# Designing a minibinder against an AroM family protein

The target is an AroM family protein from Desulfovibrionaceae: MSGTIGFVLVGQSGRDDVLPVVRALLGPGVEVAAKGALDGLSPAELARMAPVPGEHPVVTRLDDGSHVVVSKPALVPRIERCLTELRDASVKVAALMCTGTFPPFAVPEGLLLLRGQQVVDNGVRAACPAGGKVGVLVPLPEQEAFSGGKFRDMGFDVVTAHANPYGSLDDVRAAAAAFRDRDVVVLHCMGYNGDHKRVVREACGRPTLQANALMARLAAEVAGA

The starting minibinder: MTKEELLDEYYEELRELPGHLQDYDNFGFALKFAGNPAVEAMTEEEKYARIRELKELIAELEA

Structure prediction before any mutation:
Amino acid sequence: MSGTIGFVLVGQSGRDDVLPVVRALLGPGVEVAAKGALDGLSPAELARMAPVPGEHPVVTRLDDGSHVVVSKPALVPRIERCLTELRDASVKVAALMCTGTFPPFAVPEGLLLLRGQQVVDNGVRAACPAGGKVGVLVPLPEQEAFSGGKFRDMGFDVVTAHANPYGSLDDVRAAAAAFRDRDVVVLHCMGYNGDHKRVVREACGRPTLQANALMARLAAEVAGA
Amino acid sequence: MTKEELLDEYYEELRELPGHLQDYDNFGFALKFAGNPAVEAMTEEEKYARIRELKELIAELEA
Repeated sequence: MSGTIGFVLVGQSGRDDVLPVVRALLGPGVEVAAKGALDGLSPAELARMAPVPGEHPVVTRLDDGSHVVVSKPALVPRIERCLTELRDASVKVAALMCTGTFPPFAVPEGLLLLRGQQVVDNGVRAACPAGGKVGVLVPLPEQEAFSGGKFRDMGFDVVTAHANPYGSLDDVRAAAAAFRDRDVVVLHCMGYNGDHKRVVREACGRPTLQANALMARLAAEVAGA
Repeated sequence: MTKEELLDEYYEELRELPGHLQDYDNFGFALKFAGNPAVEAMTEEEKYARIRELKELIAELEA
């Protein structure tokens, strides 16, 4: 497994919307190992991961394409287990494919972990002029305030829009019209793929960052692939 | 109602109820859970309390 790049998903690794995109971006010559924090859990075990008072809920995707809402603190030890398994398989570089934040968790010695939230945020900061104009596409309208606010706190002039990555590309195209005057656009979700990026670029004519592509390419660069 | 039937009902509710919470992180999934009017009428505090209660009820029945 030397030279293999690891990818940790918050849901189940058999889901068909992340690994196929990553493999296509990296090509057949790059070995990929994936672990899902919810891998191997039965429906009863998943139900028991429901958040209790004081625990922040997290929605994620299962192998069958359905979604589940689970306890964010309960995911932490499962992420740590995924990382330990990758290290034990001699993986040197892994990527956590999530734009959200987590409570502190351990990363095994000998494994470099790229954190999706950090990589995507700093990717925008690196690509956009200081005080520049950022367009932020998020899956749900409820996410616009949090994601937009984050980039405004970095000093950017921000426009947000929403479109479901599992819905119609026409909705993505319509949402992207809001970004015609932006310096850079970020597709702020690991579920947006190359088709969404193409449609956004067609609709607004602006440079566009695809979160999962940035993660995959940075992981490959760091690993020497 | 049999023990097995009651457990099935508790697990079904426990699988549905968390999807009606409002303040969750979305990792890149567009989710809108279909409304259940009785659940939608609950406050956030009531939803969380019911989740804890369901876990306890299941644990007692499975012990």

All structures and binding effects described here are computed, not measured in a laboratory.

## Round 1

Problem: What do D25->A and F29->P do in the binder's loop?

Solution: Predicted affinity decreases, and no reliable pose emerges. Alanine cannot keep D25's salt bridge to target K72, and proline removes a ring resting against target R15, R61 and Y166. Either loss could matter.

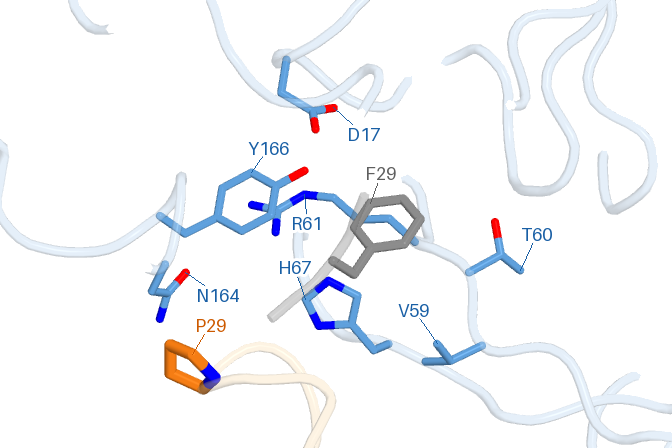
F29->P overlaid on the earlier pose near target R61 and Y166, with the old side chain gray, the new orange and target residues blue. Each close-up shows one of several predicted models, with close polar atoms joined by dashes; the discussion ignores those that don't recur across predictions.

## Round 2

Problem: How do the loop replacements F27->L and G28->E fare?

Solution: They are predicted to be damaging. Both original residues only graze the target around C189. Glutamate may bring unwelcome bulk and charge there, though the new pose is uncertain.

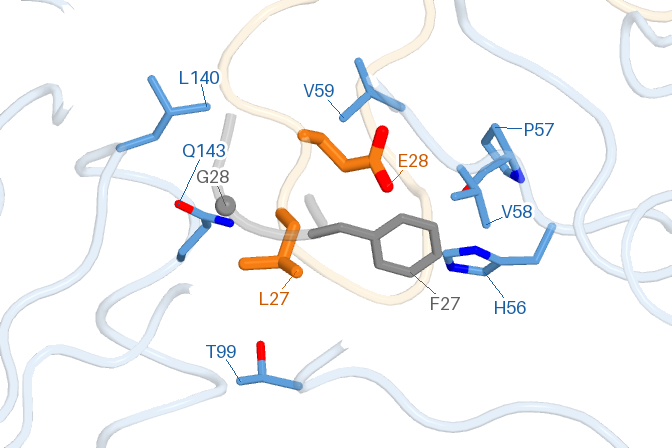
F27->L and G28->E overlaid on the earlier pose, with target V59 and L140.

## Round 3

Problem: What about Q22->K in the loop and R52->L in helix 3?

Solution: Predicted affinity increases, and both enter the working design. Leucine adds target V52 to the existing P53 contact, plausibly suiting this nonpolar patch. Binder K22 merely brushes target P57.

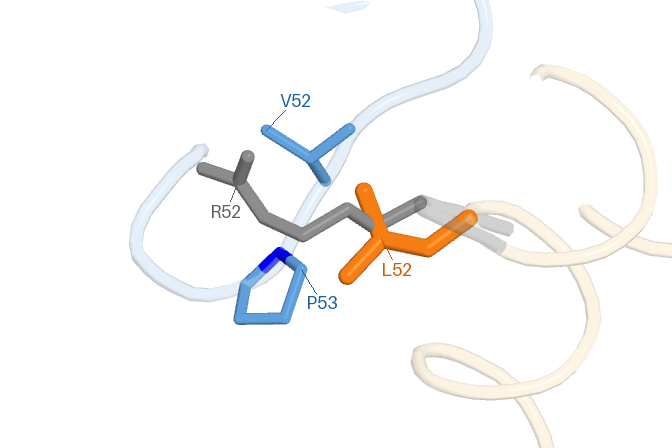
R52->L beside target V52 and P53.

## Round 4

Problem: How does the loop respond to Y24->I, F27->M, F29->P and L31->I?

Solution: The set is predicted to be advantageous and is kept. Binder I24 adds target V58 and V69. Flexible M27 retains the pocket lined by target V10, V58, C98 and F102 and gains a backbone hydrogen bond to V59. Binder P29 adds target R61, while I31 keeps leucine's partners. No single replacement can claim the credit.

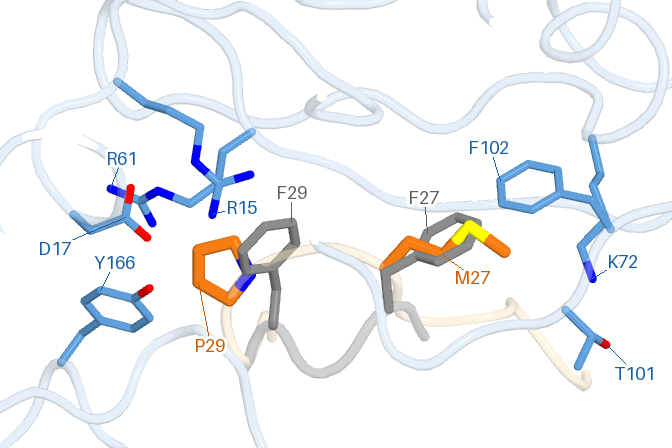
F27->M and F29->P among target R15, R61, F102 and Y166.

## Round 5

Problem: What follows from Y11->I and P18->A in helix 1?

Solution: Predicted affinity increases, so both stay. Position 11 gives up its hydrogen bond to target R48 and now rests on P43 and A44. Binder A18 retains only target V69, while binder I58 and E62 reach target A44. Removing proline may steady the helix.

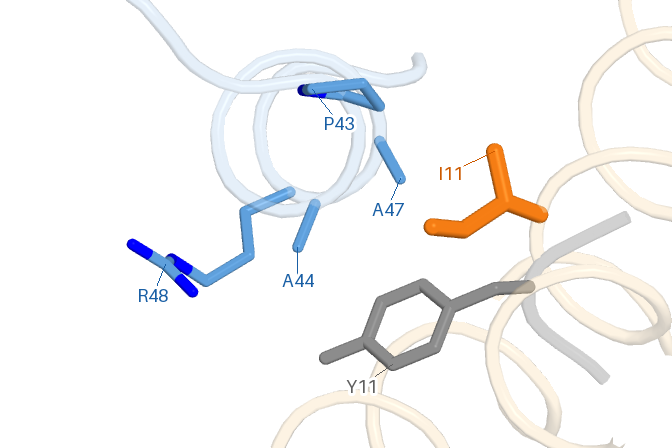
Y11->I near target P43, A44 and R48.

## Round 6

Problem: What happens with I31->V in the loop and K55->E in helix 3?

Solution: Predicted affinity decreases sharply, with no dependable pose. Binder K55 donates hydrogen bonds to the backbone of target R48 and A50, which glutamate's side chain cannot do. Valine also offers target V59 and H67 less surface.

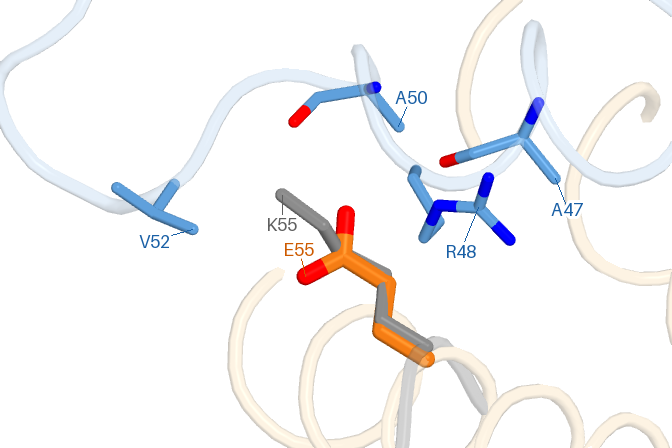
K55->E overlaid on the earlier pose, beside target R48 and A50.

## Round 7

Problem: How do L21->V in the loop and Y48->V in helix 3 compare?

Solution: The pair is predicted to be damaging. Binder V48 covers only P53 of the target's P51–P53 stretch. Position 21 shifts there from target P57, and binder I24 loses target P57 and V58, suggesting a displaced loop.

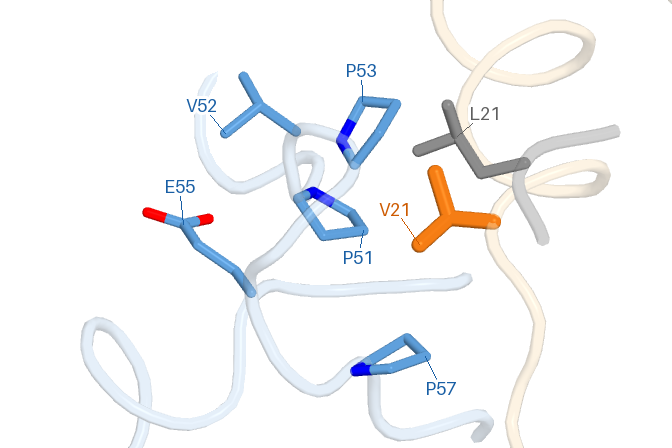
L21->V near target P51, V52, P53 and P57.

## Round 8

Problem: What comes of the loop reversions I24->Y and I31->L?

Solution: Predicted affinity decreases greatly. Tyrosine loses target V58, while leucine leaves target V59 and only skims H67. Isoleucine's branching near the backbone may fit these strands better.

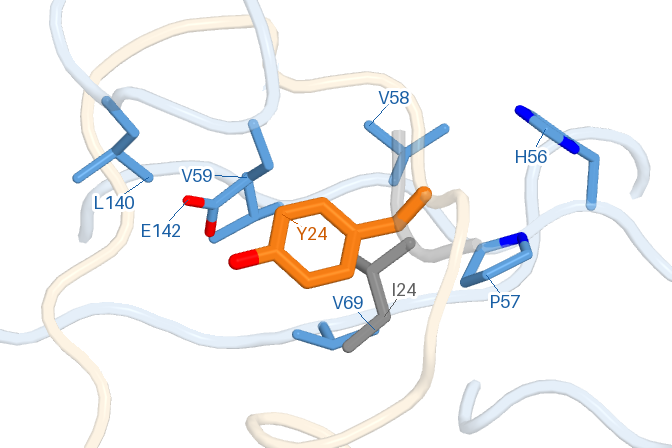
I24->Y beside target P57, V58 and V59.

## Round 9

Problem: What effect do D23->A and G28->T have in the loop?

Solution: They are predicted to be damaging. Alanine preserves the backbone hydrogen bond to target H56, threonine gains target R15, and binder I58 loses target A44. These contacts offer no clear explanation.

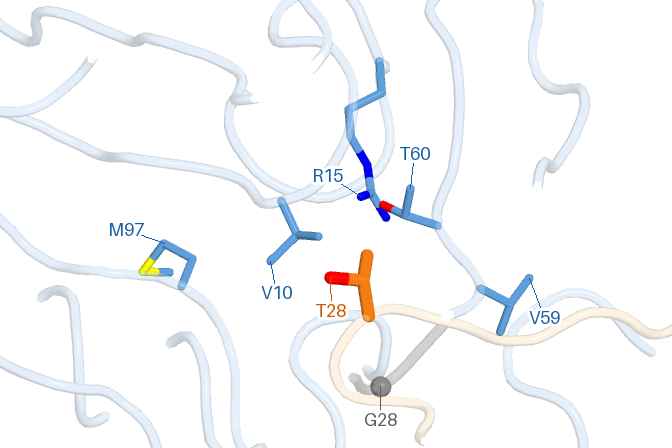
G28->T near target R15 and V59, with the old binder overlaid on the new pose.

## Round 10

Problem: How do L14->M, N26->I, L52->A and I58->A act across the binder's helices and loop?

Solution: Predicted affinity decreases steeply. The alanines lose target V52 and A44, and methionine loses target A50. Binder I26 adds target L140 and Q143, but the thinner helix packing may outweigh that.

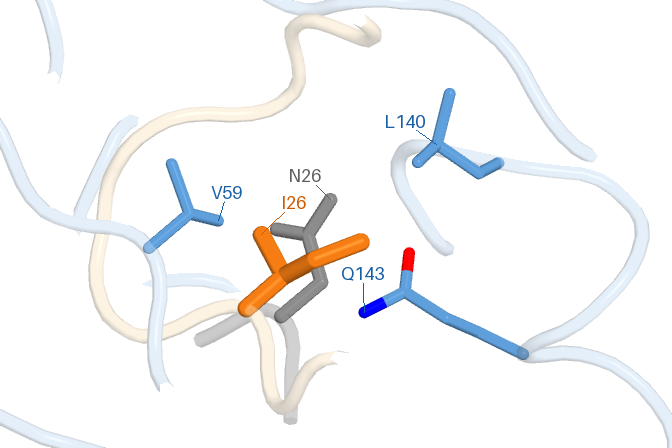
N26->I with target V59, L140 and Q143.

## Round 11

Problem: What if the loop takes I24->Y with M27->F?

Solution: Predicted affinity decreases. Tyrosine again loses target V58. Phenylalanine touches more of the pocket than methionine, adding target V10 and F102 among others, so extra contacts alone do not ensure improvement.

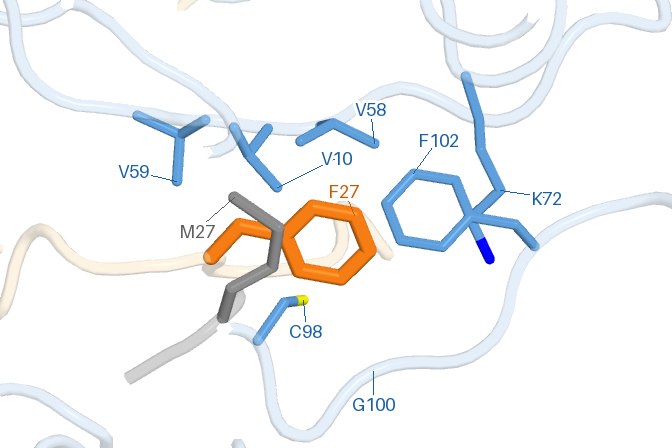
M27->F among target V10, V58, C98 and F102.

## Round 12

Problem: Where do K22->Q and G28->Y in the loop, plus Y48->L and I58->W in helix 3, lead?

Solution: The combination is predicted to be severely damaging, and its placement is unresolved. Large rings replacing glycine near target C189 and isoleucine against target A44 may crowd the interface.

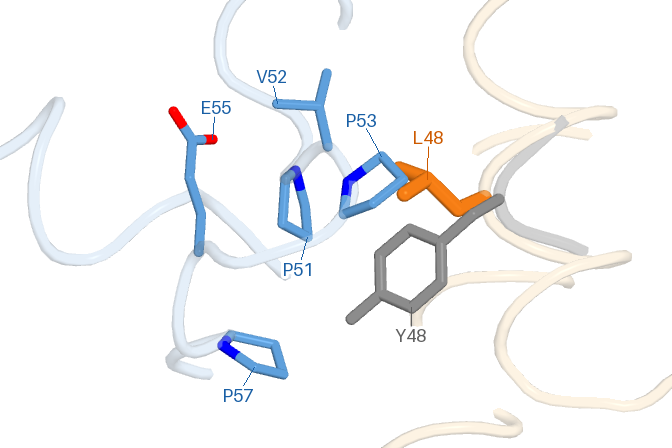
Y48->L overlaid on the earlier pose, beside target P51, V52 and P53.

## Round 13

Problem: What about D25->L and G28->M in the loop, with K55->Q and E62->V in helix 3?

Solution: Predicted affinity decreases markedly, leaving no trustworthy pose. Replacing binder D25 and E62 removes the charges that pair with target K72 and R48, respectively. Glutamine may also miss the target backbone that lysine reaches.

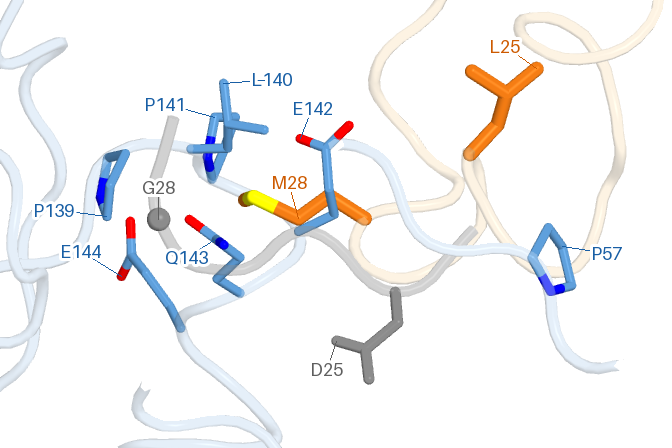
D25->L and G28->M overlaid on the earlier pose, with target P57, L140 and Q143.

## Round 14

Problem: How does the binder take R15->A, D25->E, G35->P and Y48->M?

Solution: Predicted affinity increases, and all four join the working design. In the loop, the longer E25 keeps the salt bridge to target K72 and adds a hydrogen bond to H56, a possible source of the gain. In helix 3, M48 preserves tyrosine's partners. Binder A15 and P35 make no lasting target contact.

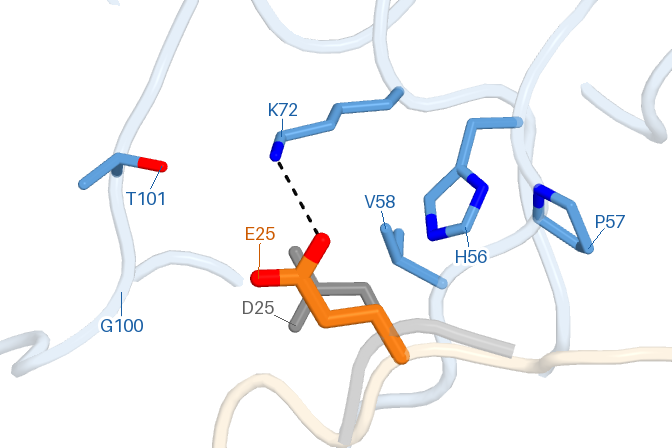
D25->E beside target H56, P57 and K72.

## Round 15

Problem: What do E25->K and I31->M do in the loop?

Solution: They are predicted to be strongly damaging. Position 25 loses its salt bridge and hydrogen bonds, probably because target K72 repels lysine. Methionine still meets target H67.

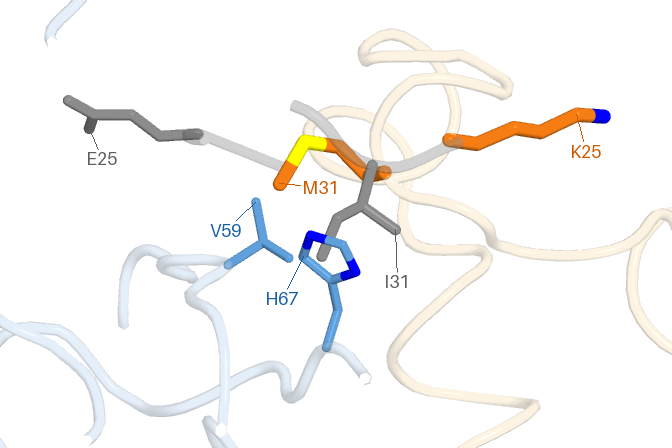
E25->K and I31->M with target V59 and H67, the old binder overlaid on the new pose.

## Round 16

Problem: How do E12->A in helix 1 and M48->L in helix 3 fare?

Solution: The pair is predicted to be advantageous and carries forward. Position 12 has no stable target contact either way, and leucine keeps target V52 and P53 but loses P51. The contacts leave the gain unexplained.

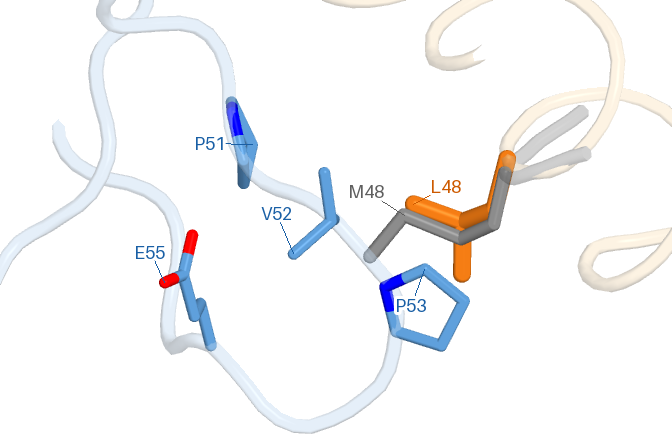
M48->L near target P51, V52 and P53.

## Round 17

Problem: What results from I11->T in helix 1 and M27->L in the loop?

Solution: Predicted affinity decreases substantially. The smaller, polar threonine loses its packing against target P43 and A44. Leucine keeps methionine's partners, but binder G28 and P29 lose backbone hydrogen bonds to the target's R15 and R61 pair, suggesting a loop shift.

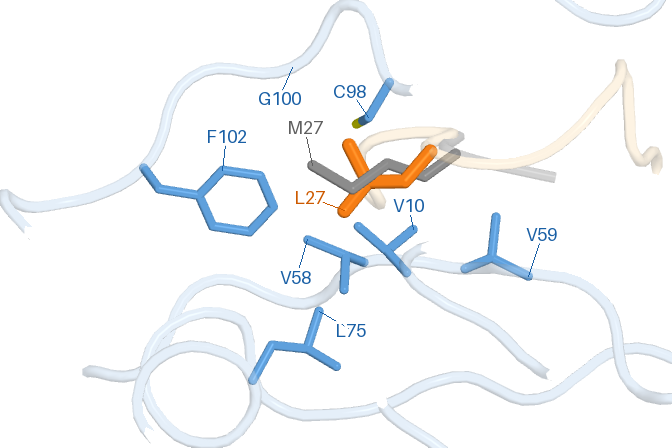
M27->L among target V10, V58, C98 and F102.

## The final design

The best design comes from round 16, with a confidently modelled interface and predicted affinity far above the start: MTKEELLDEYIAELAELAGHLKDIENMGPAIKFAPNPAVEAMTEEEKLARILELKELIAELEA

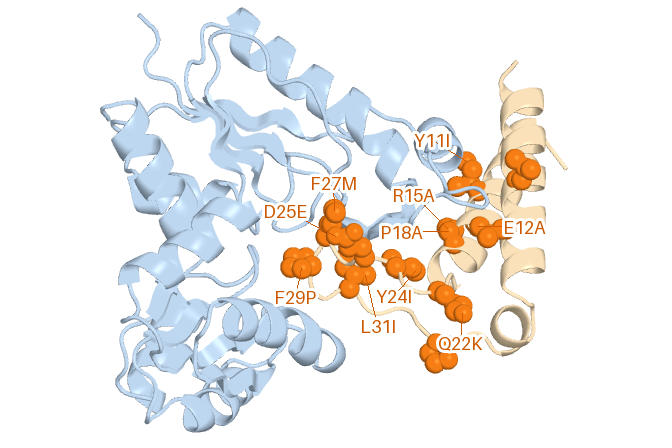
The final complex, with the target pale blue, the binder pale orange and side chains that differ from the start as orange spheres.

## What this target wants

The predictions favor a binder loop that pairs its backbone with target P57 and V59. It does best with an acid at 25 facing target K72, isoleucines at 24 and 31 against the strands, and methionine at 27 in the hydrophobic pocket. Binder G28 and P29 offer their backbone to target arginines.

On the binder's helices, the predictions favor nonpolar side chains at 11, 14, 48 and 58 along the target's P43–P53 stretch, with lysine at 55 reaching its backbone.

Because replacements come in groups, these individual preferences are inferences. They argue against removing or reversing the charges at binder 25 and 55, adding a side chain at 28, or trimming the helices' hydrophobic contacts.